Fitting a minibinder to a DUF4440 domain-containing protein

Arginine-rich loops pose a chemical problem: their charged groups are comfortable in water, so a binder must replace whatever solvation it takes away. This site, on a DUF4440 domain-containing protein from Alphaproteobacteria, mixes such loops with serines, glycines, prolines and an aspartate, so shape must be matched along with charge. Every structure and binding effect here was a computational call on a predicted interface, and none was measured.

Target sequence: MKQDLELIRGLEEELFKPSVRASPEALDRLLADGFVEFGRSGGVYEKAAVIRSLVGDSSEQRDVPAARDFVLRSLADDVVLLTYLSFRVANGREERHTLRSSIWRFIDGRWQMVFHQGTPAGPQT

Starting binder, a helical minibinder of 85 residues: SEERRRRLEEELRREMRDLVEDNRFELRGMDASSPEGRRQIARLLARKPYARYLARTFARRLGMSEEEYVDALAEVVEEYFRERQ

The two are predicted to dock like this:
Amino acid sequence: MKQDLELIRGLEEELFKPSVRASPEALDRLLADGFVEFGRSGGVYEKAAVIRSLVGDSSEQRDVPAARDFVLRSLADDVVLLTYLSFRVANGREERHTLRSSIWRFIDGRWQMVFHQGTPAGPQT
Amino acid sequence: SEERRRRLEEELRREMRDLVEDNRFELRGMDASSPEGRRQIARLLARKPYARYLARTFARRLGMSEEEYVDALAEVVEEYFRERQ
Repeated sequence: MKQDLELIRGLEEELFKPSVRASPEALDRLLADGFVEFGRSGGVYEKAAVIRSLVGDSSEQRDVPAARDFVLRSLADDVVLLTYLSFRVANGREERHTLRSSIWRFIDGRWQMVFHQGTPAGPQT
Repeated sequence: SEERRRRLEEELRREMRDLVEDNRFELRGMDASSPEGRRQIARLLARKPYARYLARTFARRLGMSEEEYVDALAEVVEEYFRERQ
């Protein structure tokens, strides 16, 4: 199985797309059954809750999350860690900076996200 | 020093808006249209780990009491939901 940055980054960025965020079926394919997320505010969410939140939120007109500084690290032949900085552009400014980490695992012939964590970076300037 | 204080207040309120937004799905069904409902929302949000960090980092430096912090957060809740009308 191939572990390259463009492949895994592309899968991560699928989760940014409004069409994917609105589709329980697409989300179900990208998130592993045991998926867990630690949210920016310190909450812990499992796959079903995350899908409900994303789908329930999909009707709002919002800027799509942006990201940069992607780094991929191999943890095992079938496990990778992806880290990056996410943010929102509002009125020409970057806001809501968040350090992100995702663990992807190759399961049933495809990469699936098993873990995600967001940590507010804050305006440390 | 007044300019620095104003900047800290602006940063805190921006962080509070992000806190509301990050938890908006959990806030569904709560009453953001009344002062008491907004205070209940603010108290719920204030218990989140990140809100405790904001209180320790910003509110203490600004000399805010716990109730003043909750009141400020309730104001941000009102602004957030009003802007989305």

Each mutant was built on the baseline, meaning the best design so far, and compared with it.

1. N23D altered a helix 1 asparagine that hydrogen-bonded to target S41. Judged against the starting design, it was predicted to confer improved binding, and it became the baseline. Aspartate kept the bond, and binder E26 gained one to target Y45. A carboxylate may be a stronger acceptor for the serine than an amide.

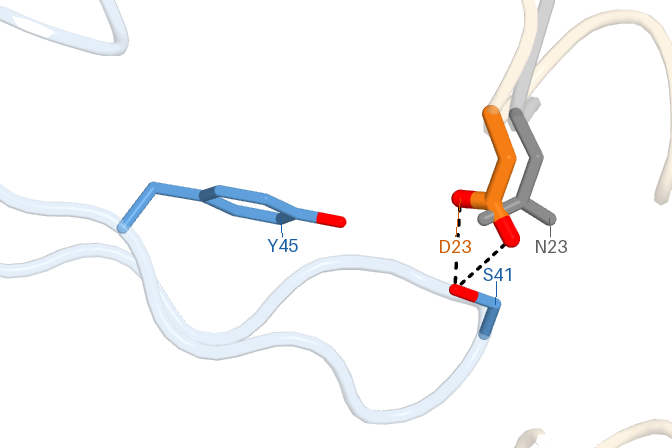
N23D near target S41 and Y45, with the old side chain gray, the new one orange and target residues blue. Only one of the repeated predictions is pictured each time, with dashes for its possible hydrogen bonds; the text goes by what most predictions agree on, which may be fewer bonds.

2. F25H/R61E/F81Y changed a helix 1 ring resting on target S53, a helix 3 arginine grazing target T125, and a helix 4 residue without lasting target contact. The predicted consequence for complex formation was about nil, so the baseline stayed. H25 still lay against the serine, while binder E61 and Y81 stood clear, suggesting that the interface had changed little.

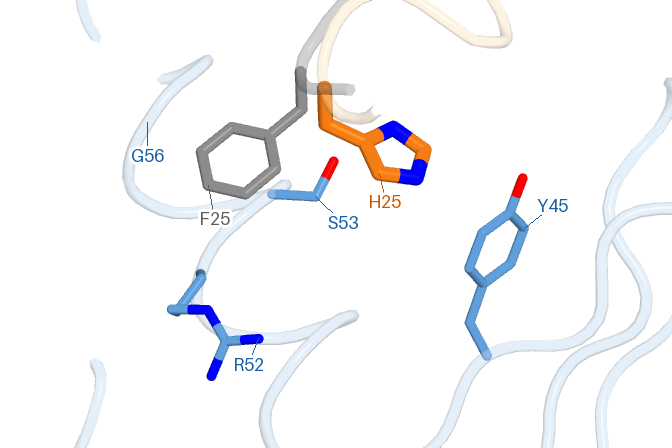
F25H with target Y45, R52, S53 and G56.

3. In L19H/D22Q/Y50H, the original leucine touched target S41, and the aspartate formed salt bridges with target R40 and R96. The tyrosine, in helix 3, lay against target S41 and P120 and made a backbone-to-backbone hydrogen bond with that serine. Predicted affinity declined steeply, and the mutant could not be placed reliably. Lost charge pairing or poorer packing could each have been responsible.

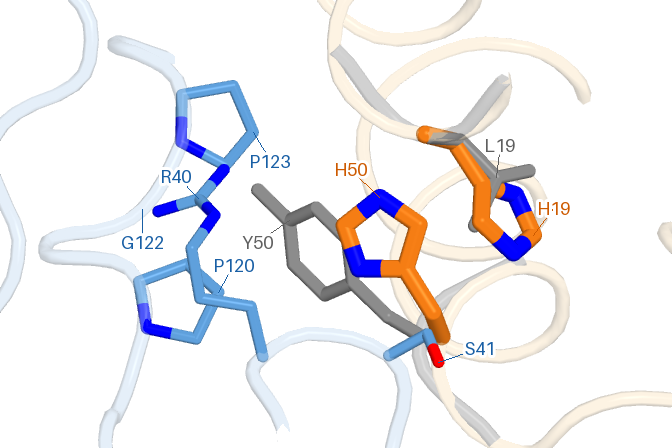
Y50H and L19H near target R40, S41 and P120.

4. E21D/K48R/F58L replaced a helix 1 glutamate paired with target R88, a loop lysine against target S41, and a helix 3 ring on target P123. The modelled grip was tighter than before, and all three mutations were carried forward. D21 now formed salt bridges with target R62 and R96, R48 added a hydrogen bond to target Y45, and L58 lacked steady contact. The shorter acid plausibly sat better among the arginines, although its contribution was not isolated here.

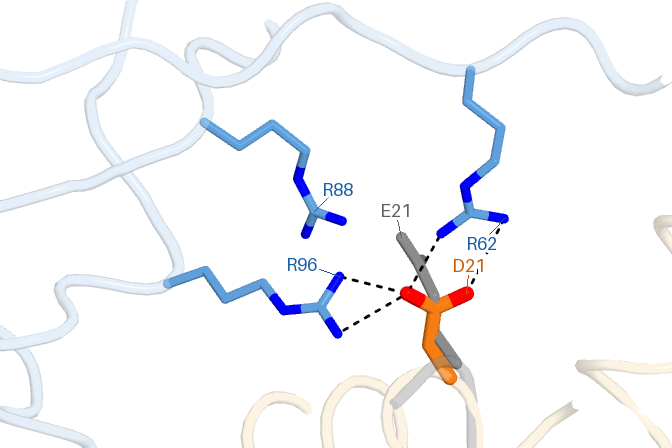
E21D among target R62, R88 and R96.

5. D18Q/L19I/Y50G changed the binder aspartate lying against target R96, together with the leucine and tyrosine flanking target S41. Judged against the baseline, it was predicted to confer greatly diminished binding, and no trustworthy complex emerged. Glycine can still make a backbone hydrogen bond, but it offers no ring to cover target P120 and tends to destabilize helices. The other mutations may also have contributed.

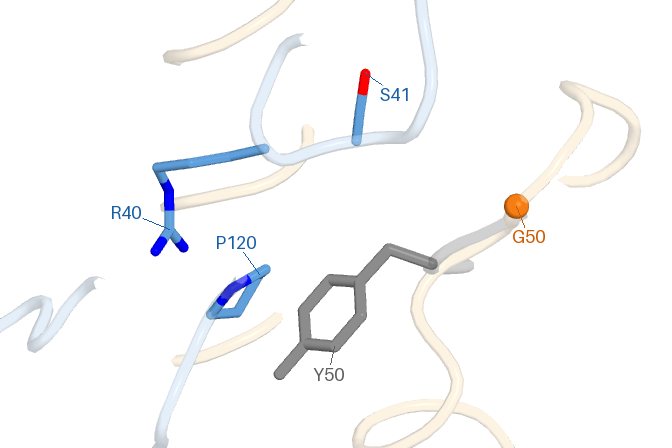
Y50G near target R40, S41 and P120.

6. L8I/E11W/F25H altered three helix 1 residues: a leucine away from the target, a glutamate brushing target P123, and the phenylalanine on target S53. The predicted consequence was a gain, making this the baseline. I8 remained uninvolved, W11 settled against the proline, and H25 kept the serine contact while hydrogen-bonding to target D57. Aromatic faces suit proline rings, and histidine can donate a bond that phenylalanine cannot. Since F25H had brought no gain in mutant 2, its value may depend on the accompanying changes.

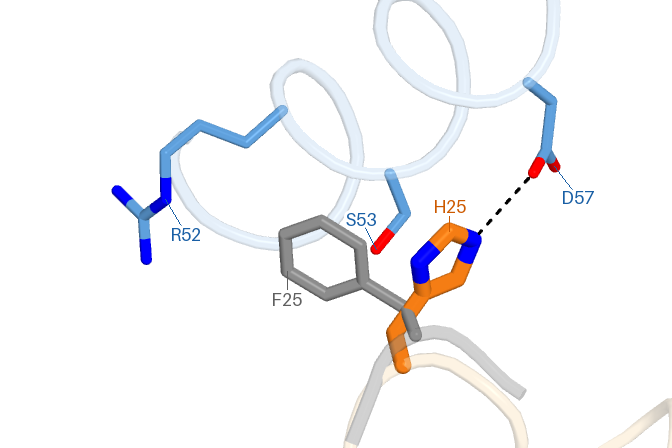
F25H beside target R52, S53 and D57.

7. R7E/E26D/G29P shortened the helix 1 glutamate that leaned on and hydrogen-bonded to target Y45, and replaced an arginine and a loop glycine that made no persistent contact. Predicted affinity fell sharply. The binder shifted, D26 no longer reached the target, and H25 lost its bond to target D57. Aspartate may have been too short, or proline may have distorted the loop after helix 1.

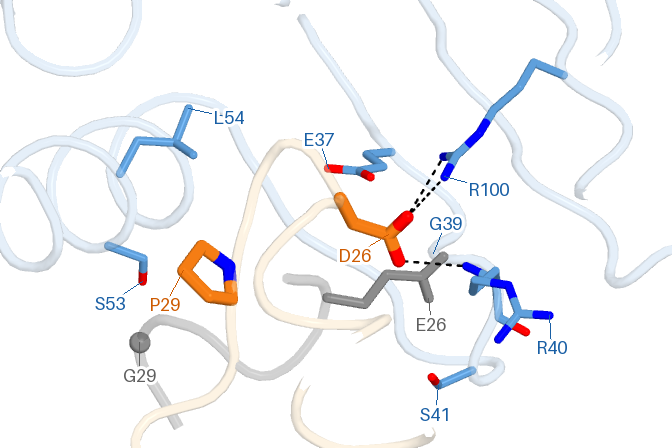
E26D and G29P near target residues including R40, S41, S53 and L54.

8. D18W/R48T/Y80Q removed an aspartate now salt-bridged to target R96, the loop arginine against target S41, and a helix 4 tyrosine skimming target R62. The modelled grip was far looser, and the binding arrangement was left uncertain. Tryptophan put bulk where a charge had paired, and threonine lacked arginine's reach, so either might have disrupted the fit.

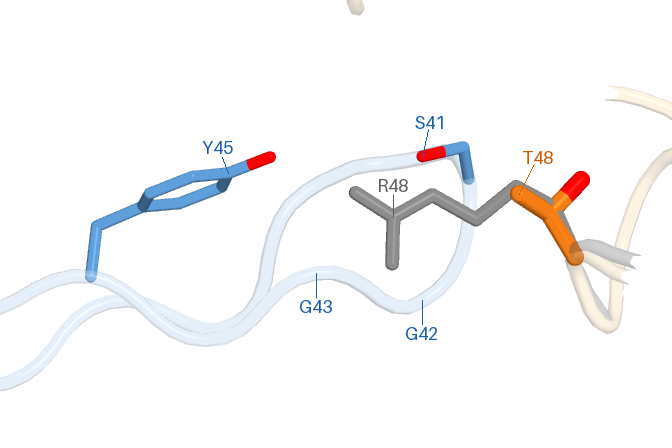
R48T near target S41, G42, G43 and Y45.

9. D21E/D22Y/D23S rewrote the binder's run of aspartates, which engaged target R62 and R96, R40 and R96, and S41, respectively. It was predicted to confer much weaker binding than the baseline, with no dependable placement on the target. Stripping negative charge from a patch facing arginines was a likely cause, though the three effects could not be separated.

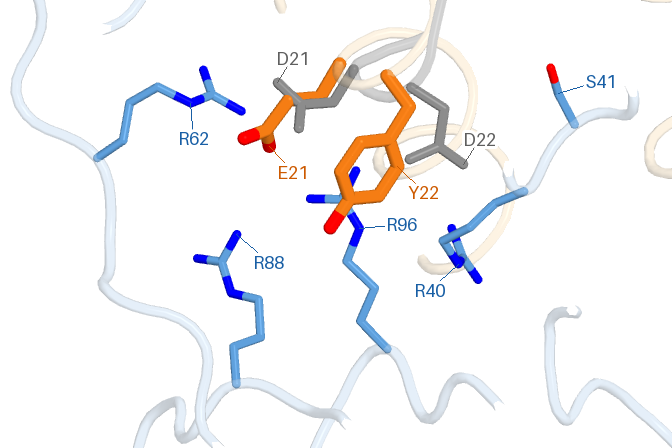
D22Y and D21E near target R40, S41, R62, R88 and R96.

10. V70I enlarged a helix 4 residue that made no regular contact with the target. The predicted consequence was a large loss. I70 also stayed off the interface, but binder E26 lost its hydrogen bond to target Y45. The contacts did not explain so large an effect; disturbed packing within the binder was one possibility.

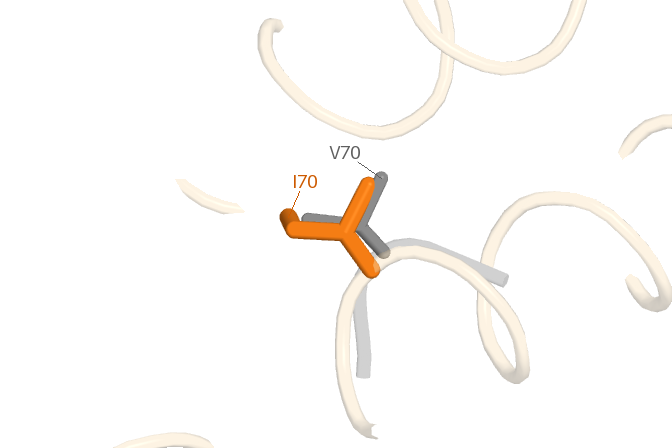
V70I, with no target residue close enough to be drawn.

11. Y50I, made alone, replaced the tyrosine that covered target S41 and P120 and bonded to the serine through its backbone. Predicted affinity dropped heavily, and no credible binding mode remained. Hydrophobicity alone was apparently insufficient. The tyrosine side chain probably supplied a particular fit that also held the backbones in register, consistent with the histidine and glycine mutants.

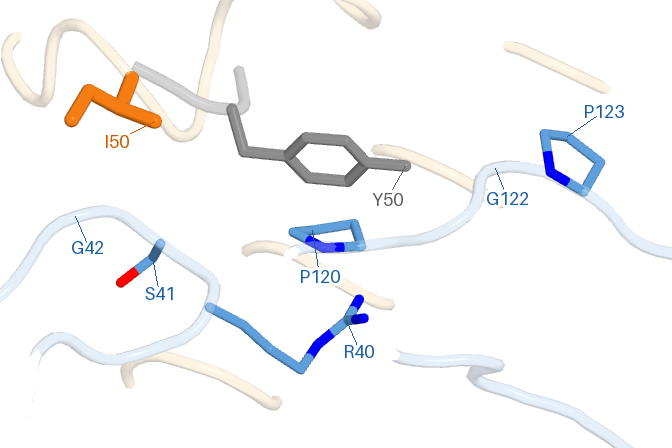
Y50I near target R40, S41, G42 and P120.

12. W11F/R48T/L58G trimmed the arginine beside target S41 and the tryptophan and leucine that, in this baseline, both rested on target P123. The modelled grip was much looser, and the complex could not be predicted with confidence. Smaller side chains may have uncovered the proline, and glycine may have weakened helix 3. R48T, shared with mutant 8, was also suspect but never tested alone.

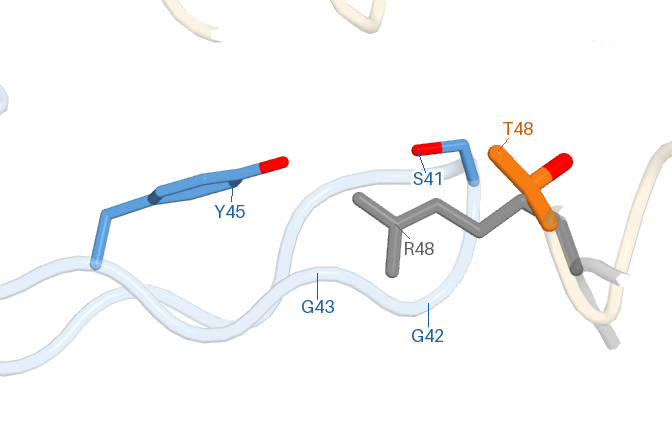
R48T alongside target S41, G42, G43 and Y45.

13. L19S/D22Y/Y53S replaced the leucine on target S41, the aspartate paired with target R40 and R96, and a helix 3 tyrosine that lay on target P123 and hydrogen-bonded to its backbone. Judged against the baseline, predicted binding was greatly diminished, and the binder found no convincing position. The serines offered little packing surface, and tyrosine could not form salt bridges; any of these deficits could have mattered.

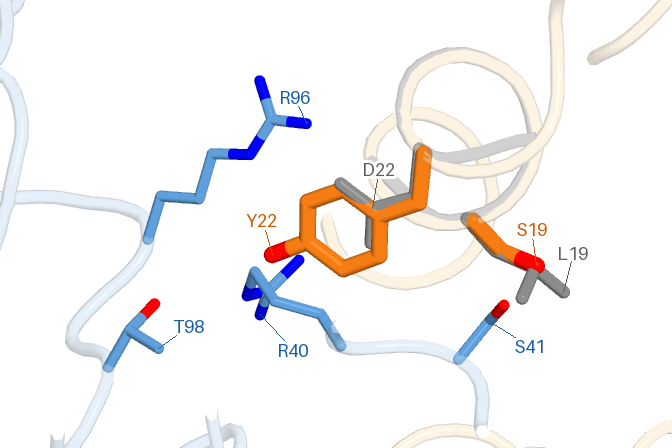
D22Y and L19S near target R40, S41, R96 and T98.

14. D21E/Y53R/R61E lengthened the aspartate between target R62 and R96, replaced the tyrosine on target P123, and reversed a charge outside the interface. The computed consequence was a severe loss. E21 paired with target R62 and R88 instead, binder R53 left the proline, and binder L19 slipped off target S41. New links from binder D18 to target R88 and binder H25 to target S53 evidently did not compensate.

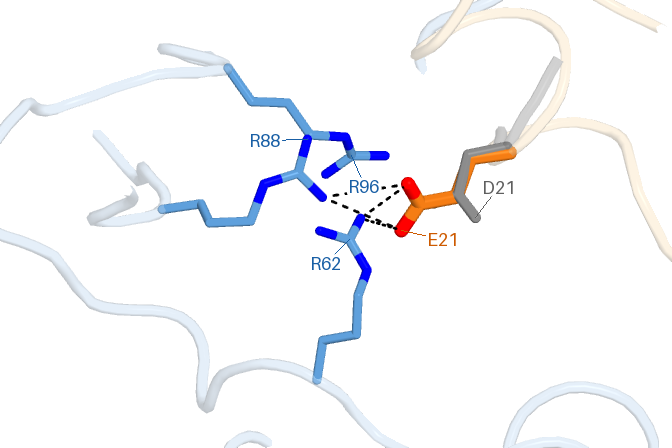
D21E among target R62, R88 and R96.

15. D21V/E26Q/Y80E neutralized the acid between target R62 and R96 and the one bonded to target Y45, and replaced the tyrosine at the edge of target R62. Predicted affinity declined greatly. V21 and E80 lacked stable contacts, Q26 touched the target tyrosine without a hydrogen bond, and H25 lost its bond to target D57. The pattern suggested that the carboxylates mattered beyond simply filling space.

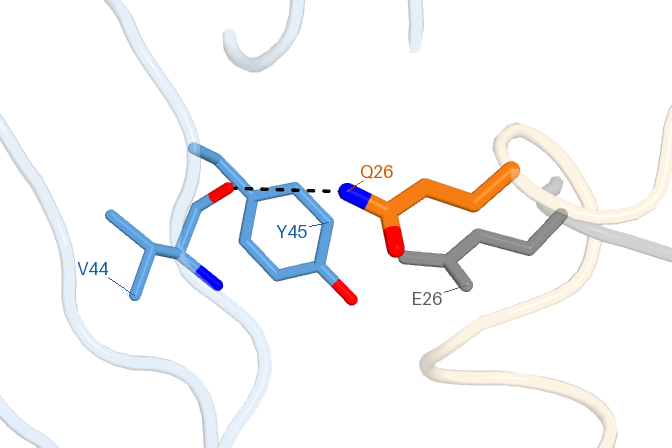
E26Q beside target V44 and Y45.

16. D23N restored the original amide in place of the aspartate bonded to target S41. The modelled grip was looser than before. Asparagine kept the hydrogen bond, but binder L19 lost touch with the serine, while binder D18 gained a salt bridge to target R88. Together with mutant 1, this single mutation supported a preference for negative charge here, perhaps helped by the nearby arginines.

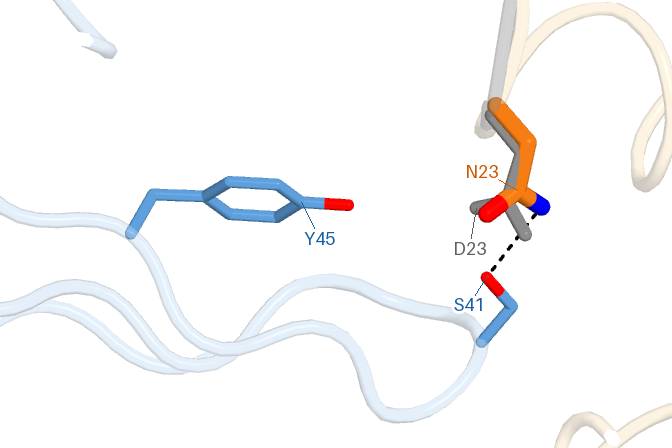
D23N near target S41 and Y45.

17. D21F, also made alone, put an aromatic ring in place of the aspartate bridging target R62 and R96. It was predicted to confer far weaker binding than the baseline. F21 still lay against R96, but the salt bridges vanished, and binder L19 and R24 lost contact with target S41 and R62, respectively. Packing against an arginine apparently could not replace pairing with its charge.

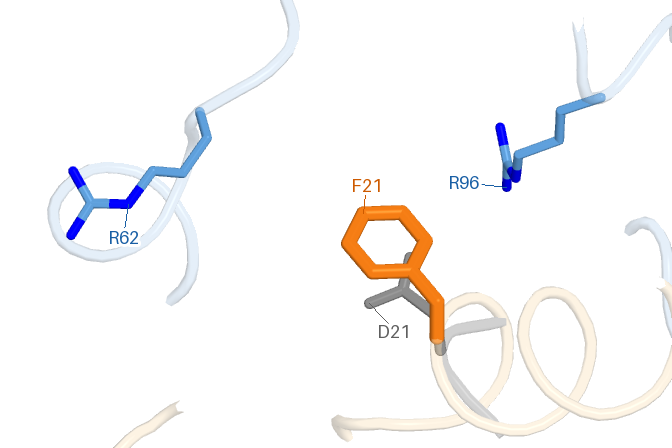
D21F beside target R62 and R96.

18. D21E/E26L/Y50F lengthened the aspartate paired with target R62 and R96, made the partner of target Y45 nonpolar, and removed the hydroxyl from the ring on target S41 and P120. The predicted consequence was a large loss, with no well-defined complex. Because other contacts were altered too, this did not establish whether the hydroxyl itself was needed.

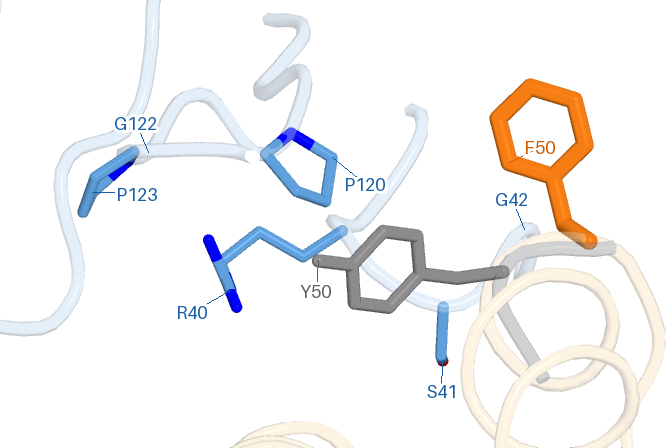
Y50F near target R40, S41, G42 and P120.

The best design overall was mutant 6, carrying L8I/E11W/E21D/N23D/F25H/K48R/F58L. Its interface was confidently modelled, and its predicted binding was far better than the starting design's.

Final binder: SEERRRRIEEWLRREMRDLVDDDRHELRGMDASSPEGRRQIARLLARRPYARYLARTLARRLGMSEEEYVDALAEVVEEYFRERQ

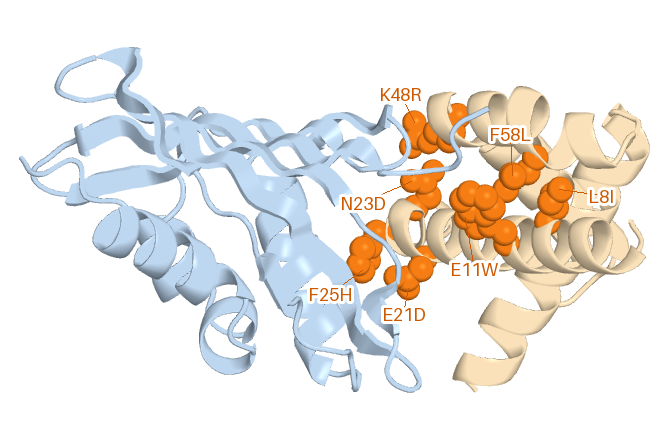
The final complex, with the target pale blue, the binder pale orange and side chains that differ from the start as orange spheres.

The predictions favored an acidic face on binder helix 1: D18, D21 and D22 toward target R40, R62 and R96, D23 toward target S41, and E26 toward target Y45. Single mutations supported charge at positions 21 and 23. Grouped mutations hinted that length mattered too, with aspartate at 21 and glutamate at 26. Nearby, binder R24 and H25 supplied a positive charge and a hydrogen-bond donor for target D57.

The predictions also favored close packing around the target's serine and prolines. Binder Y50 covered target S41 and P120, and no mutant replacing it retained a reliable complex. Binder L19 and R48 flanked that serine, P49 met target G42, and the aromatic or aliphatic W11, Y53, L54 and L58 gathered around target P123, though their individual contributions were not isolated. The changes to avoid, by these predictions, were neutralizing the acids, replacing Y50, shrinking the side chains around the proline, and assuming that a position away from the interface, such as binder V70, was free to vary.